# Substitutions in a nanobody against a single-stranded DNA-binding protein

The surface covered by this nanobody comprised a helix bearing leucines, serines and glutamates, a neighbouring strand with exposed backbone, and the nearby end of the chain. It belonged to the single-stranded DNA-binding protein of an Elusimicrobiota bacterium. All structures and outcomes here were computed rather than measured.

Target sequence: MVVQSYDENKVVLSGRLVQDPVLKYTLSKTPVLRFTLAVNTFYKDKKETLYIPVVAYSELALEVSSLIKKGTRIRVEGRLVNRKIKFSNEEEHKLVEVVANKIEVFAK

Starting nanobody: QVQLVESGGGSVQAGGSLRLSCAASGSTFSINYMGWYRQAPGKQRELVAAINIDGYIDYADFVKGRFTISRDNAKNTVYLQMNSLKPEDTAVYYCKAIVRPPIITVNAAAYWGQGTQVTVSS

The two are predicted to dock like this:
């Protein structure tokens, strides 16, 4: 029996929300929670900030939506995905975002 | 500390209805999230329906419009109206609540009820 290996796509981040999260429904009535996380790290004495969009769906979205706001520190586990967006000039661009499967909210 | 008490379970014939309730006691907190889950013997616990403090709702696909979740903030109680019940709905139903802390430096806490049996006969 031959076992095939699969590609891995797992990300773990911690950081603070840049703005209040937005909770909406998809067209299929699934809750969707969106926000941007600012992740600060230091590399060779330089501060670097990653700004990364995060999306949570369904149960997870509802569980955390009222617990996080601008400035809230969280830890997110999830996977990276491409998302297409269309600008007003009709150009389509891809951006990378995290689809969260776990969110931990820190008190401070 | 918050305690959750489920009620409203029981036996009913297929096509019948039941209304589950989950009352939170021992707390001055608002319920930020309430979810109904079910677990049949030999199966994993699964989400049935959930509602947050702002009234956003999520239903599992198998609900197909048969169940309705609602809440009464004055009574700290959430309800699951279950209509058109099927034998496949037989399970122990649990409520889960996430309670907002009064002090933002304290993590939110999740609480589970002890469960209420729902049995649907053919």
């Amino acid at each position: 029996m031959v076992v095939q290996s699969y590609d891995e796509n797992k990300v773990v981040l911690s950081g603070r929300l840049v703005q209040d999260p937005v909770l909406k429904y998809t067209l299929s009535k699934t809750p969707v929670l969106r926000f941007t996380l600012a992740v600060n790290t230091f590399y060779k004495d330089k501060k670097e900030t990653l700004y990364i969009p995060v999306v949570a769906y369904s149960e997870l979205a509802l569980e955390v939506s009222s617990l996080i706001k601008k400035g809230t520190r969280i830890r997110v586990e999830g996977r990276l995905v491409n998302r297409k967006i269309k600008f007003s000039n009709e150009e389509e661009h891809k951006l990378v975002e995290v689809v969260a499967n776990k969110i931990e909210v820190f008190a401070k | 500390q918050v305690q959750l008490v489920e009620s409203g379970g029981g036996s009913v014939q297929a096509g019948g209805s039941l209304r589950l309730s989950c009352a939170a006691s021992g707390s001055t907190f608002s319920i930020n999230y309430m979810g109904w889950y079910r677990q049949a013997p030999g199966k994993q616990r699964e989400l049935v329906a959930a509602i947050n403090i702002d009234g956003y709702i999520d239903y599992a696909d198998f609900v197909k419009g048969r169940f309705t979740i609602s809440r009464d903030n004055a009574k700290n109680t959430v309800y699951l109206q279950m209509n058109s019940l099927k034998p496949e709905d037989t399970a122990v139903y649990y409520c889960k609540a996430i309670v907002r802390p009064p002090i933002i430096t304290v993590n939110a806490a999740a609480y589970w009820g002890q469960g209420t049996q729902v049995t649907v006969s053919s």

Numbering ran sequentially along each chain, not by an antibody scheme. Initially, binder N32, Y33, Y37, N52, K96 and I98 met the target helix, while binder Y56 and I57 lay along the strand. Each mutant was made from the best design so far, called the incumbent.

## I57→T and I104→D

Carrying I57→T and I104→D, the binder was predicted to attach more firmly than the starting design. In CDR2, T57 kept the backbone hydrogen bond to target Y25 and added another, as a hydroxyl allows. In CDR3, I104 had only grazed target A107, whereas the negative D104 formed a salt bridge with target K108. Binder R100 also gained a hydrogen bond to the backbone of target L67. Either substitution could have helped, and both were carried forward.

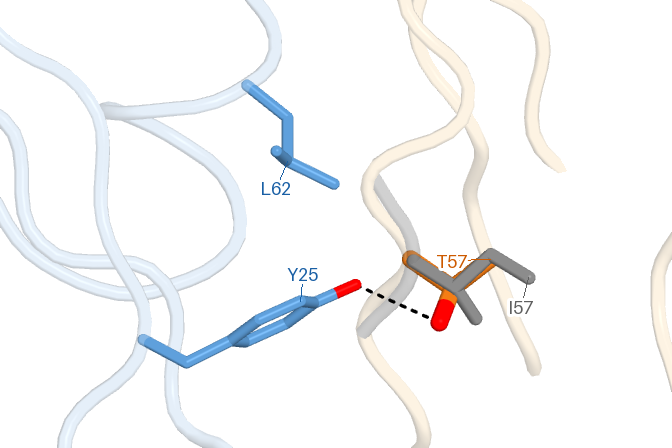
I57→T beside target Y25 and L62, with the old side chain gray, the new one orange and target residues blue. These views use one predicted model apiece and draw its polar contacts as dashes; the discussion ignores those that don't recur across predictions.

## Y56→L and T105→Y

The mutant with Y56→L and T105→Y looked, in prediction, like a far worse binder than the incumbent. In CDR2, Y56 had rested against target L23, K24 and Y25 and hydrogen-bonded to the L23 backbone, while CDR3's T105 had no consistent partner. The mutant could not be placed reliably, so blaming the lost ring and hydroxyl remained an inference.

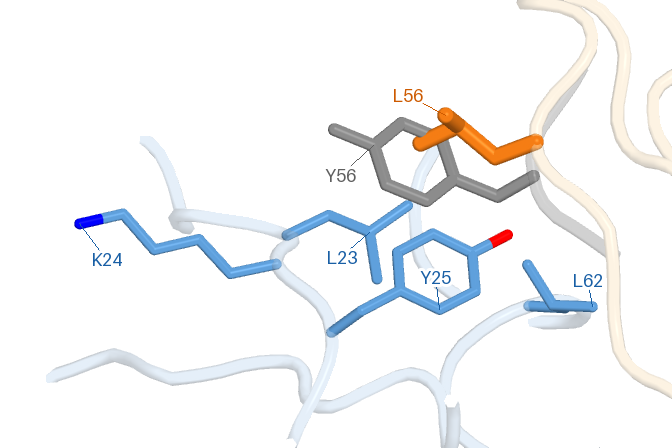
Y56→L beside target L23, K24, Y25 and L62.

## N32→H and Y33→F

With N32→H and Y33→F, the binder was a stronger predicted hit than the incumbent. Both CDR1 positions faced the helix. Like the asparagine, H32 hydrogen-bonded to target S66 and lay against S66 and L67. F33 retained contact with target L62 and E63 and also reached E59. A broader face at 32 or a less polar ring at 33 may have suited these leucines. Both substitutions joined the incumbent.

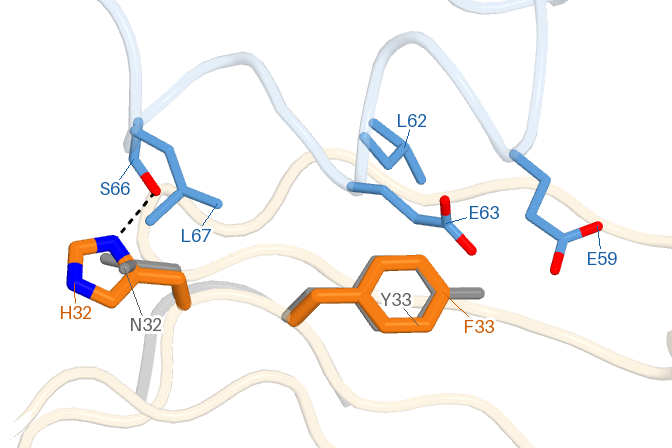
N32→H and Y33→F beside target E59, L62, E63, S66 and L67.

## Y56→R and N107→S

With Y56→R and N107→S present, the binder's hold was expected to loosen greatly. R56 preserved the hydrogen bond to target L23 but lost contact with K24, and binder T57 lost its extra bond to target Y25. In CDR3, S107 still bonded to the backbone of target A107 but no longer nestled against it. Keeping those two backbone bonds was apparently insufficient.

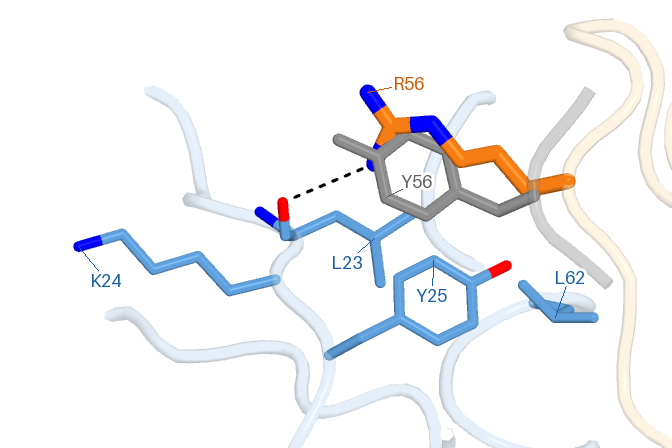
Y56→R beside target L23, K24, Y25 and L62.

## H32→T and N52→W

The binder bearing H32→T and N52→W fell far short of the incumbent in prediction, and no reliable binding arrangement emerged. In CDR2, N52 had touched target L62 and hydrogen-bonded to S65. Tryptophan may have been too bulky there, or threonine too short to replace H32 against target S66 and L67.

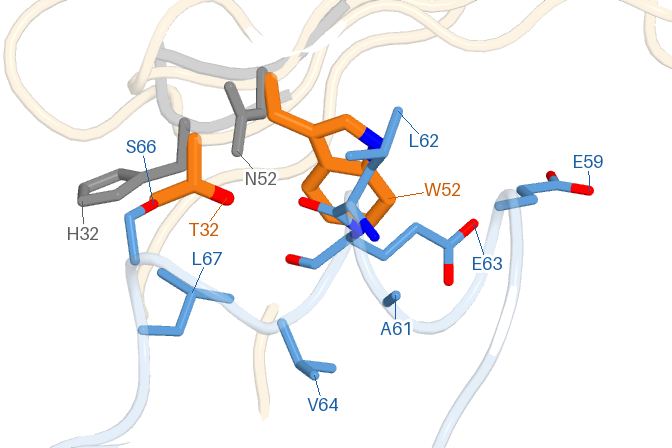
N52→W and H32→T laid onto the incumbent's pose, near target L62, E63, S66 and L67.

## T57→M and D58→L

Computed binding for T57→M and D58→L was essentially unaltered. M57 kept only the backbone bond to target Y25. Next along CDR2, L58 still touched target P31 and S58 but exchanged a hydrogen bond to the E59 backbone for packing, while binder L47 lost contact with target E59. Gains and losses may have balanced, and the incumbent stayed.

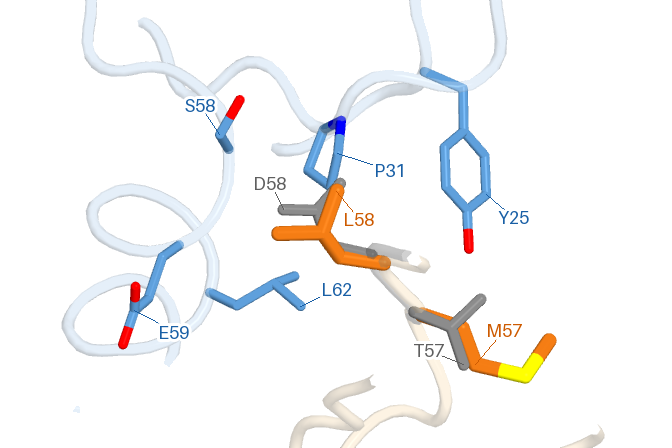
D58→L and T57→M beside target Y25, P31, S58 and E59.

## G55→F and Y56→I

Carrying G55→F and Y56→I, the binder was predicted to attach far less firmly. CDR2's G55 had brushed target Y25, and F55 found no lasting partner. I56 touched target L23, Y25 and L62 but lacked tyrosine's hydrogen bond and K24 contact. Replacing glycine, which permits unusual backbone angles, may also have strained the loop.

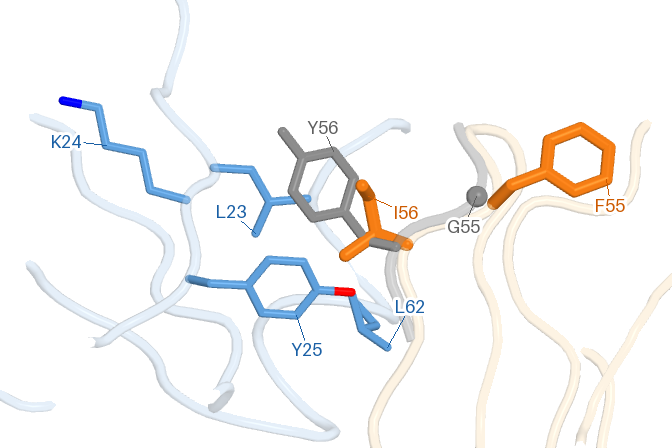
Y56→I and G55→F with target L23, K24, Y25 and L62.

## D58→T and I98→N

As modelled, the mutant with D58→T and I98→N looked neither better nor worse than the incumbent. T58 touched target P31, S58 and L62 without bonding to E59, and CDR3's N98 retained little of isoleucine's contact with target E63. Binder R100 and N107 also lost hydrogen bonds to the target backbone. The contacts did not explain why this cost so little. Neither substitution was kept.

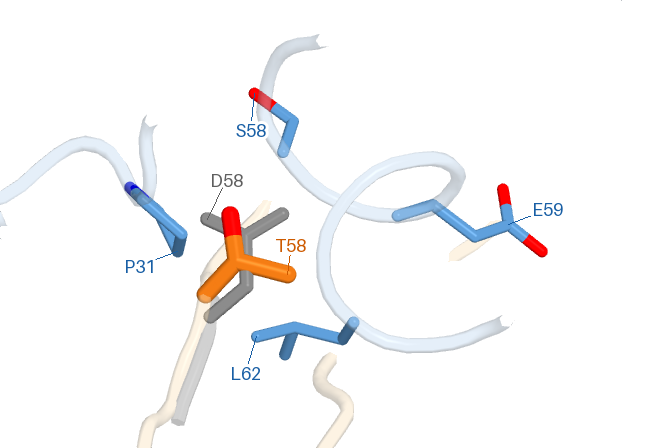
D58→T beside target P31, S58, E59 and L62.

## I51→N and G55→S

With I51→N and G55→S, the binder was a far weaker predicted hit than the incumbent, and its placement was uncertain. The original CDR2 residues had only skimmed target L62 and Y25, respectively, so lost contacts explained little. The hydrophobic isoleucine or the flexible glycine may instead have supported the loop's shape.

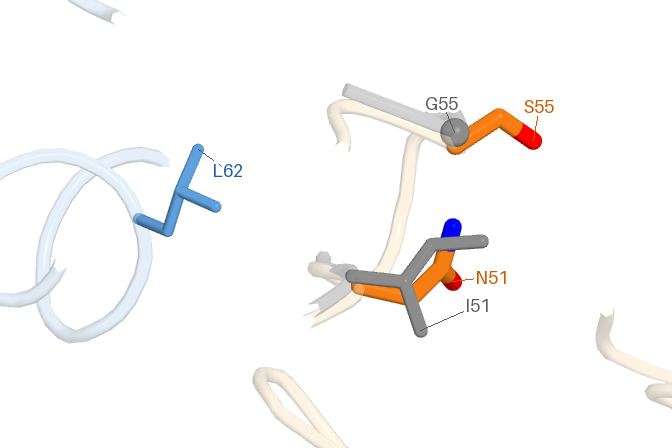
G55→S and I51→N laid onto the incumbent's pose, near target L62.

## G55→L and Y56→M

Given G55→L and Y56→M, the binder's hold was expected to loosen. L55 made no persistent contact. M56 still covered target L23, K24 and Y25, but the hydrogen bond to L23 disappeared, as did binder T57's extra bond. The preserved packing might explain why this setback was milder than the earlier ones involving position 56.

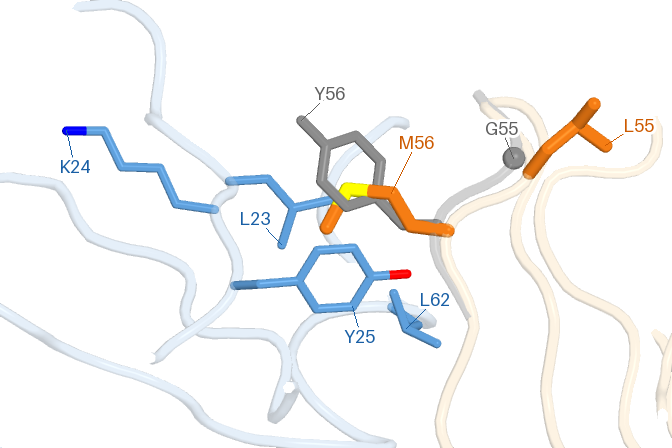
Y56→M and G55→L with target L23, K24, Y25 and L62.

## N52→L and D58→V

The binder bearing N52→L and D58→V greatly underperformed the incumbent in prediction and could not be positioned with confidence. These hydrophobic side chains could not reproduce the hydrogen bonds to target S65 and E59. Because position 58 had tolerated leucine and threonine, losing N52 seemed the likelier cause, though it was not isolated.

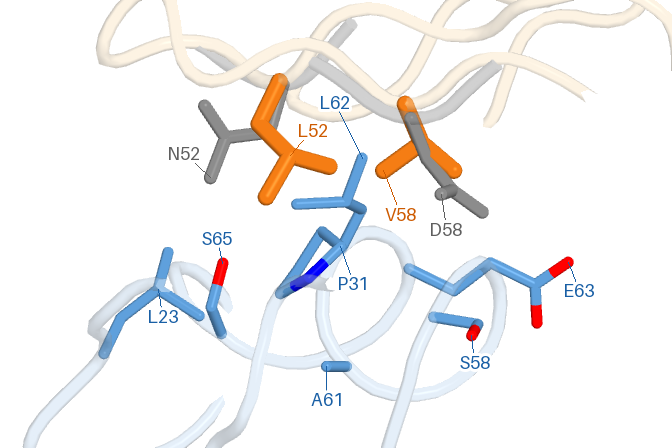
D58→V and N52→L laid onto the incumbent's pose, near target P31, S58, L62 and S65.

## Y56→K and T105→Q

Computed binding for Y56→K and T105→Q was much weaker. K56 touched target L23 and Y25 but lost the hydrogen bond and K24 contact, suggesting that a flexible chain replaced the ring poorly. Binder T57 lost its extra bond, and Q105 remained peripheral, near target A107. New contacts from binder D58 to target S58 and binder N107 to target F106 did not compensate.

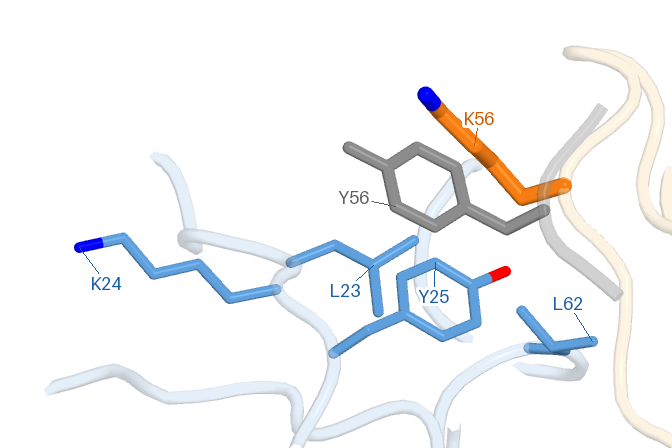
Y56→K beside target L23, K24, Y25 and L62.

## H32→I and F33→S

Carrying H32→I and F33→S, the binder was predicted to attach much less firmly, and no dependable complex emerged. Isoleucine's side chain could not hydrogen-bond to target S66, and serine offered little to replace a ring spanning target E59, L62 and E63. Either loss could have unseated CDR1.

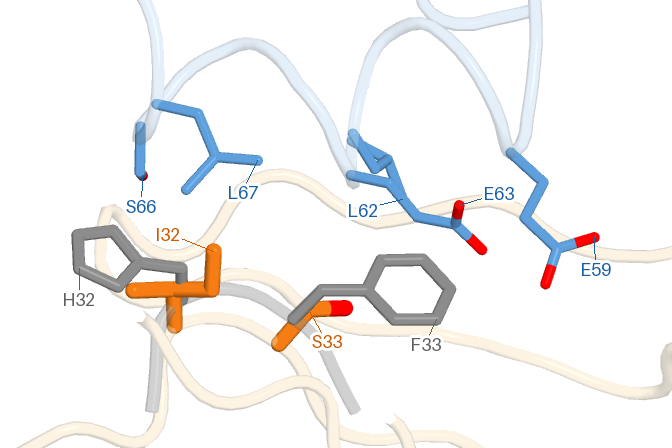
H32→I and F33→S beside target E59, L62, E63, S66 and L67.

## H32→G and F33→Y

The mutant with H32→G and F33→Y looked like a worse binder than the incumbent when modelled. G32 scarcely reached target S66, and the restored Y33 touched target L62 and E63 but not E59. Binder R100 gained contact with target S66, but it and binder N107 lost their hydrogen bonds. Reduced coverage of the helix plausibly contributed.

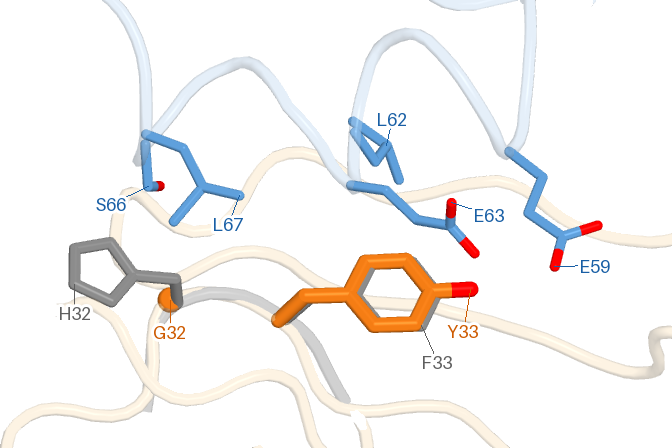
F33→Y and H32→G beside target E59, L62, E63, S66 and L67.

## Y56→K and I98→H

With Y56→K and I98→H, the binder was a much weaker predicted hit than the incumbent. Its placement was too uncertain to reveal new contacts. Histidine may have fitted poorly beside target E63, but position 98 had tolerated asparagine, making the missing tyrosine the stronger suspect.

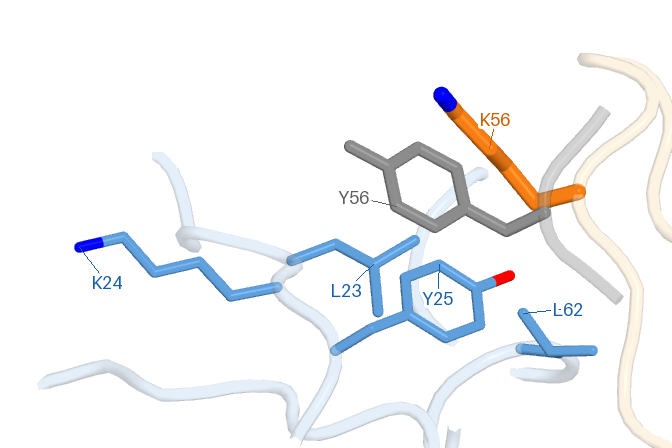
Y56→K with target L23, K24, Y25 and L62.

## F33→V and Y56→R

With F33→V and Y56→R present, the binder's hold was expected to loosen sharply. No trustworthy arrangement was found, perhaps because the binder had given up aromatic rings against both the target helix and the strand.

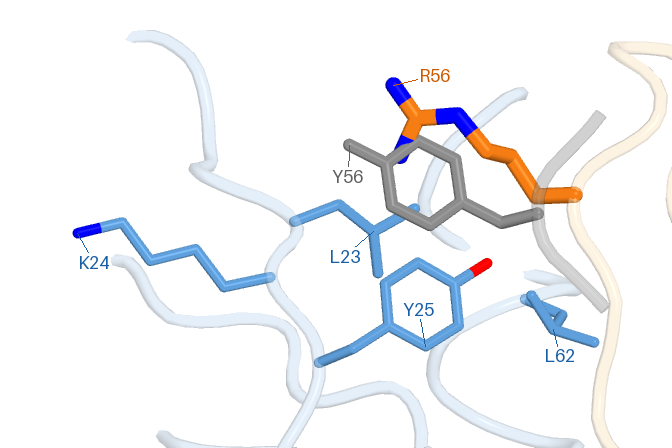
Y56→R with target L23, K24, Y25 and L62.

## The final design and the target's preferences

The best design carried N32→H, Y33→F, I57→T and I104→D. It was predicted to bind far better than the start, with moderate confidence in its interface. The salt bridge from binder D104 was no longer among its contacts.

Final sequence: QVQLVESGGGSVQAGGSLRLSCAASGSTFSIHFMGWYRQAPGKQRELVAAINIDGYTDYADFVKGRFTISRDNAKNTVYLQMNSLKPEDTAVYYCKAIVRPPIDTVNAAAYWGQGTQVTVSS

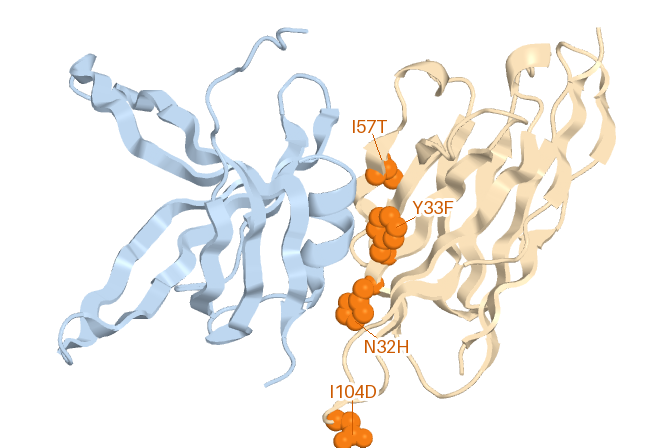
The final complex, with the target pale blue, the binder pale orange and side chains differing from the start as orange spheres.

Along the target strand, the predictions favored binder Y56, offering a flat ring for L23 through Y25 and a hydroxyl for the exposed backbone. Along the helix, they favored binder H32 and F33 for packing and a compact, polar N52 beside target S65. Binder Y37 and K96 partnered target E59 and E63 but were never varied.

Binder positions 57, 58 and 98 appeared more forgiving. Since substitutions always came in pairs, each preference remained an inference. On that footing, the predictions favored preserving I51 and G55 in CDR2, and avoiding aliphatic or positively charged replacements for Y56, large hydrophobic residues at 52, and loss of the rings at 32 and 33.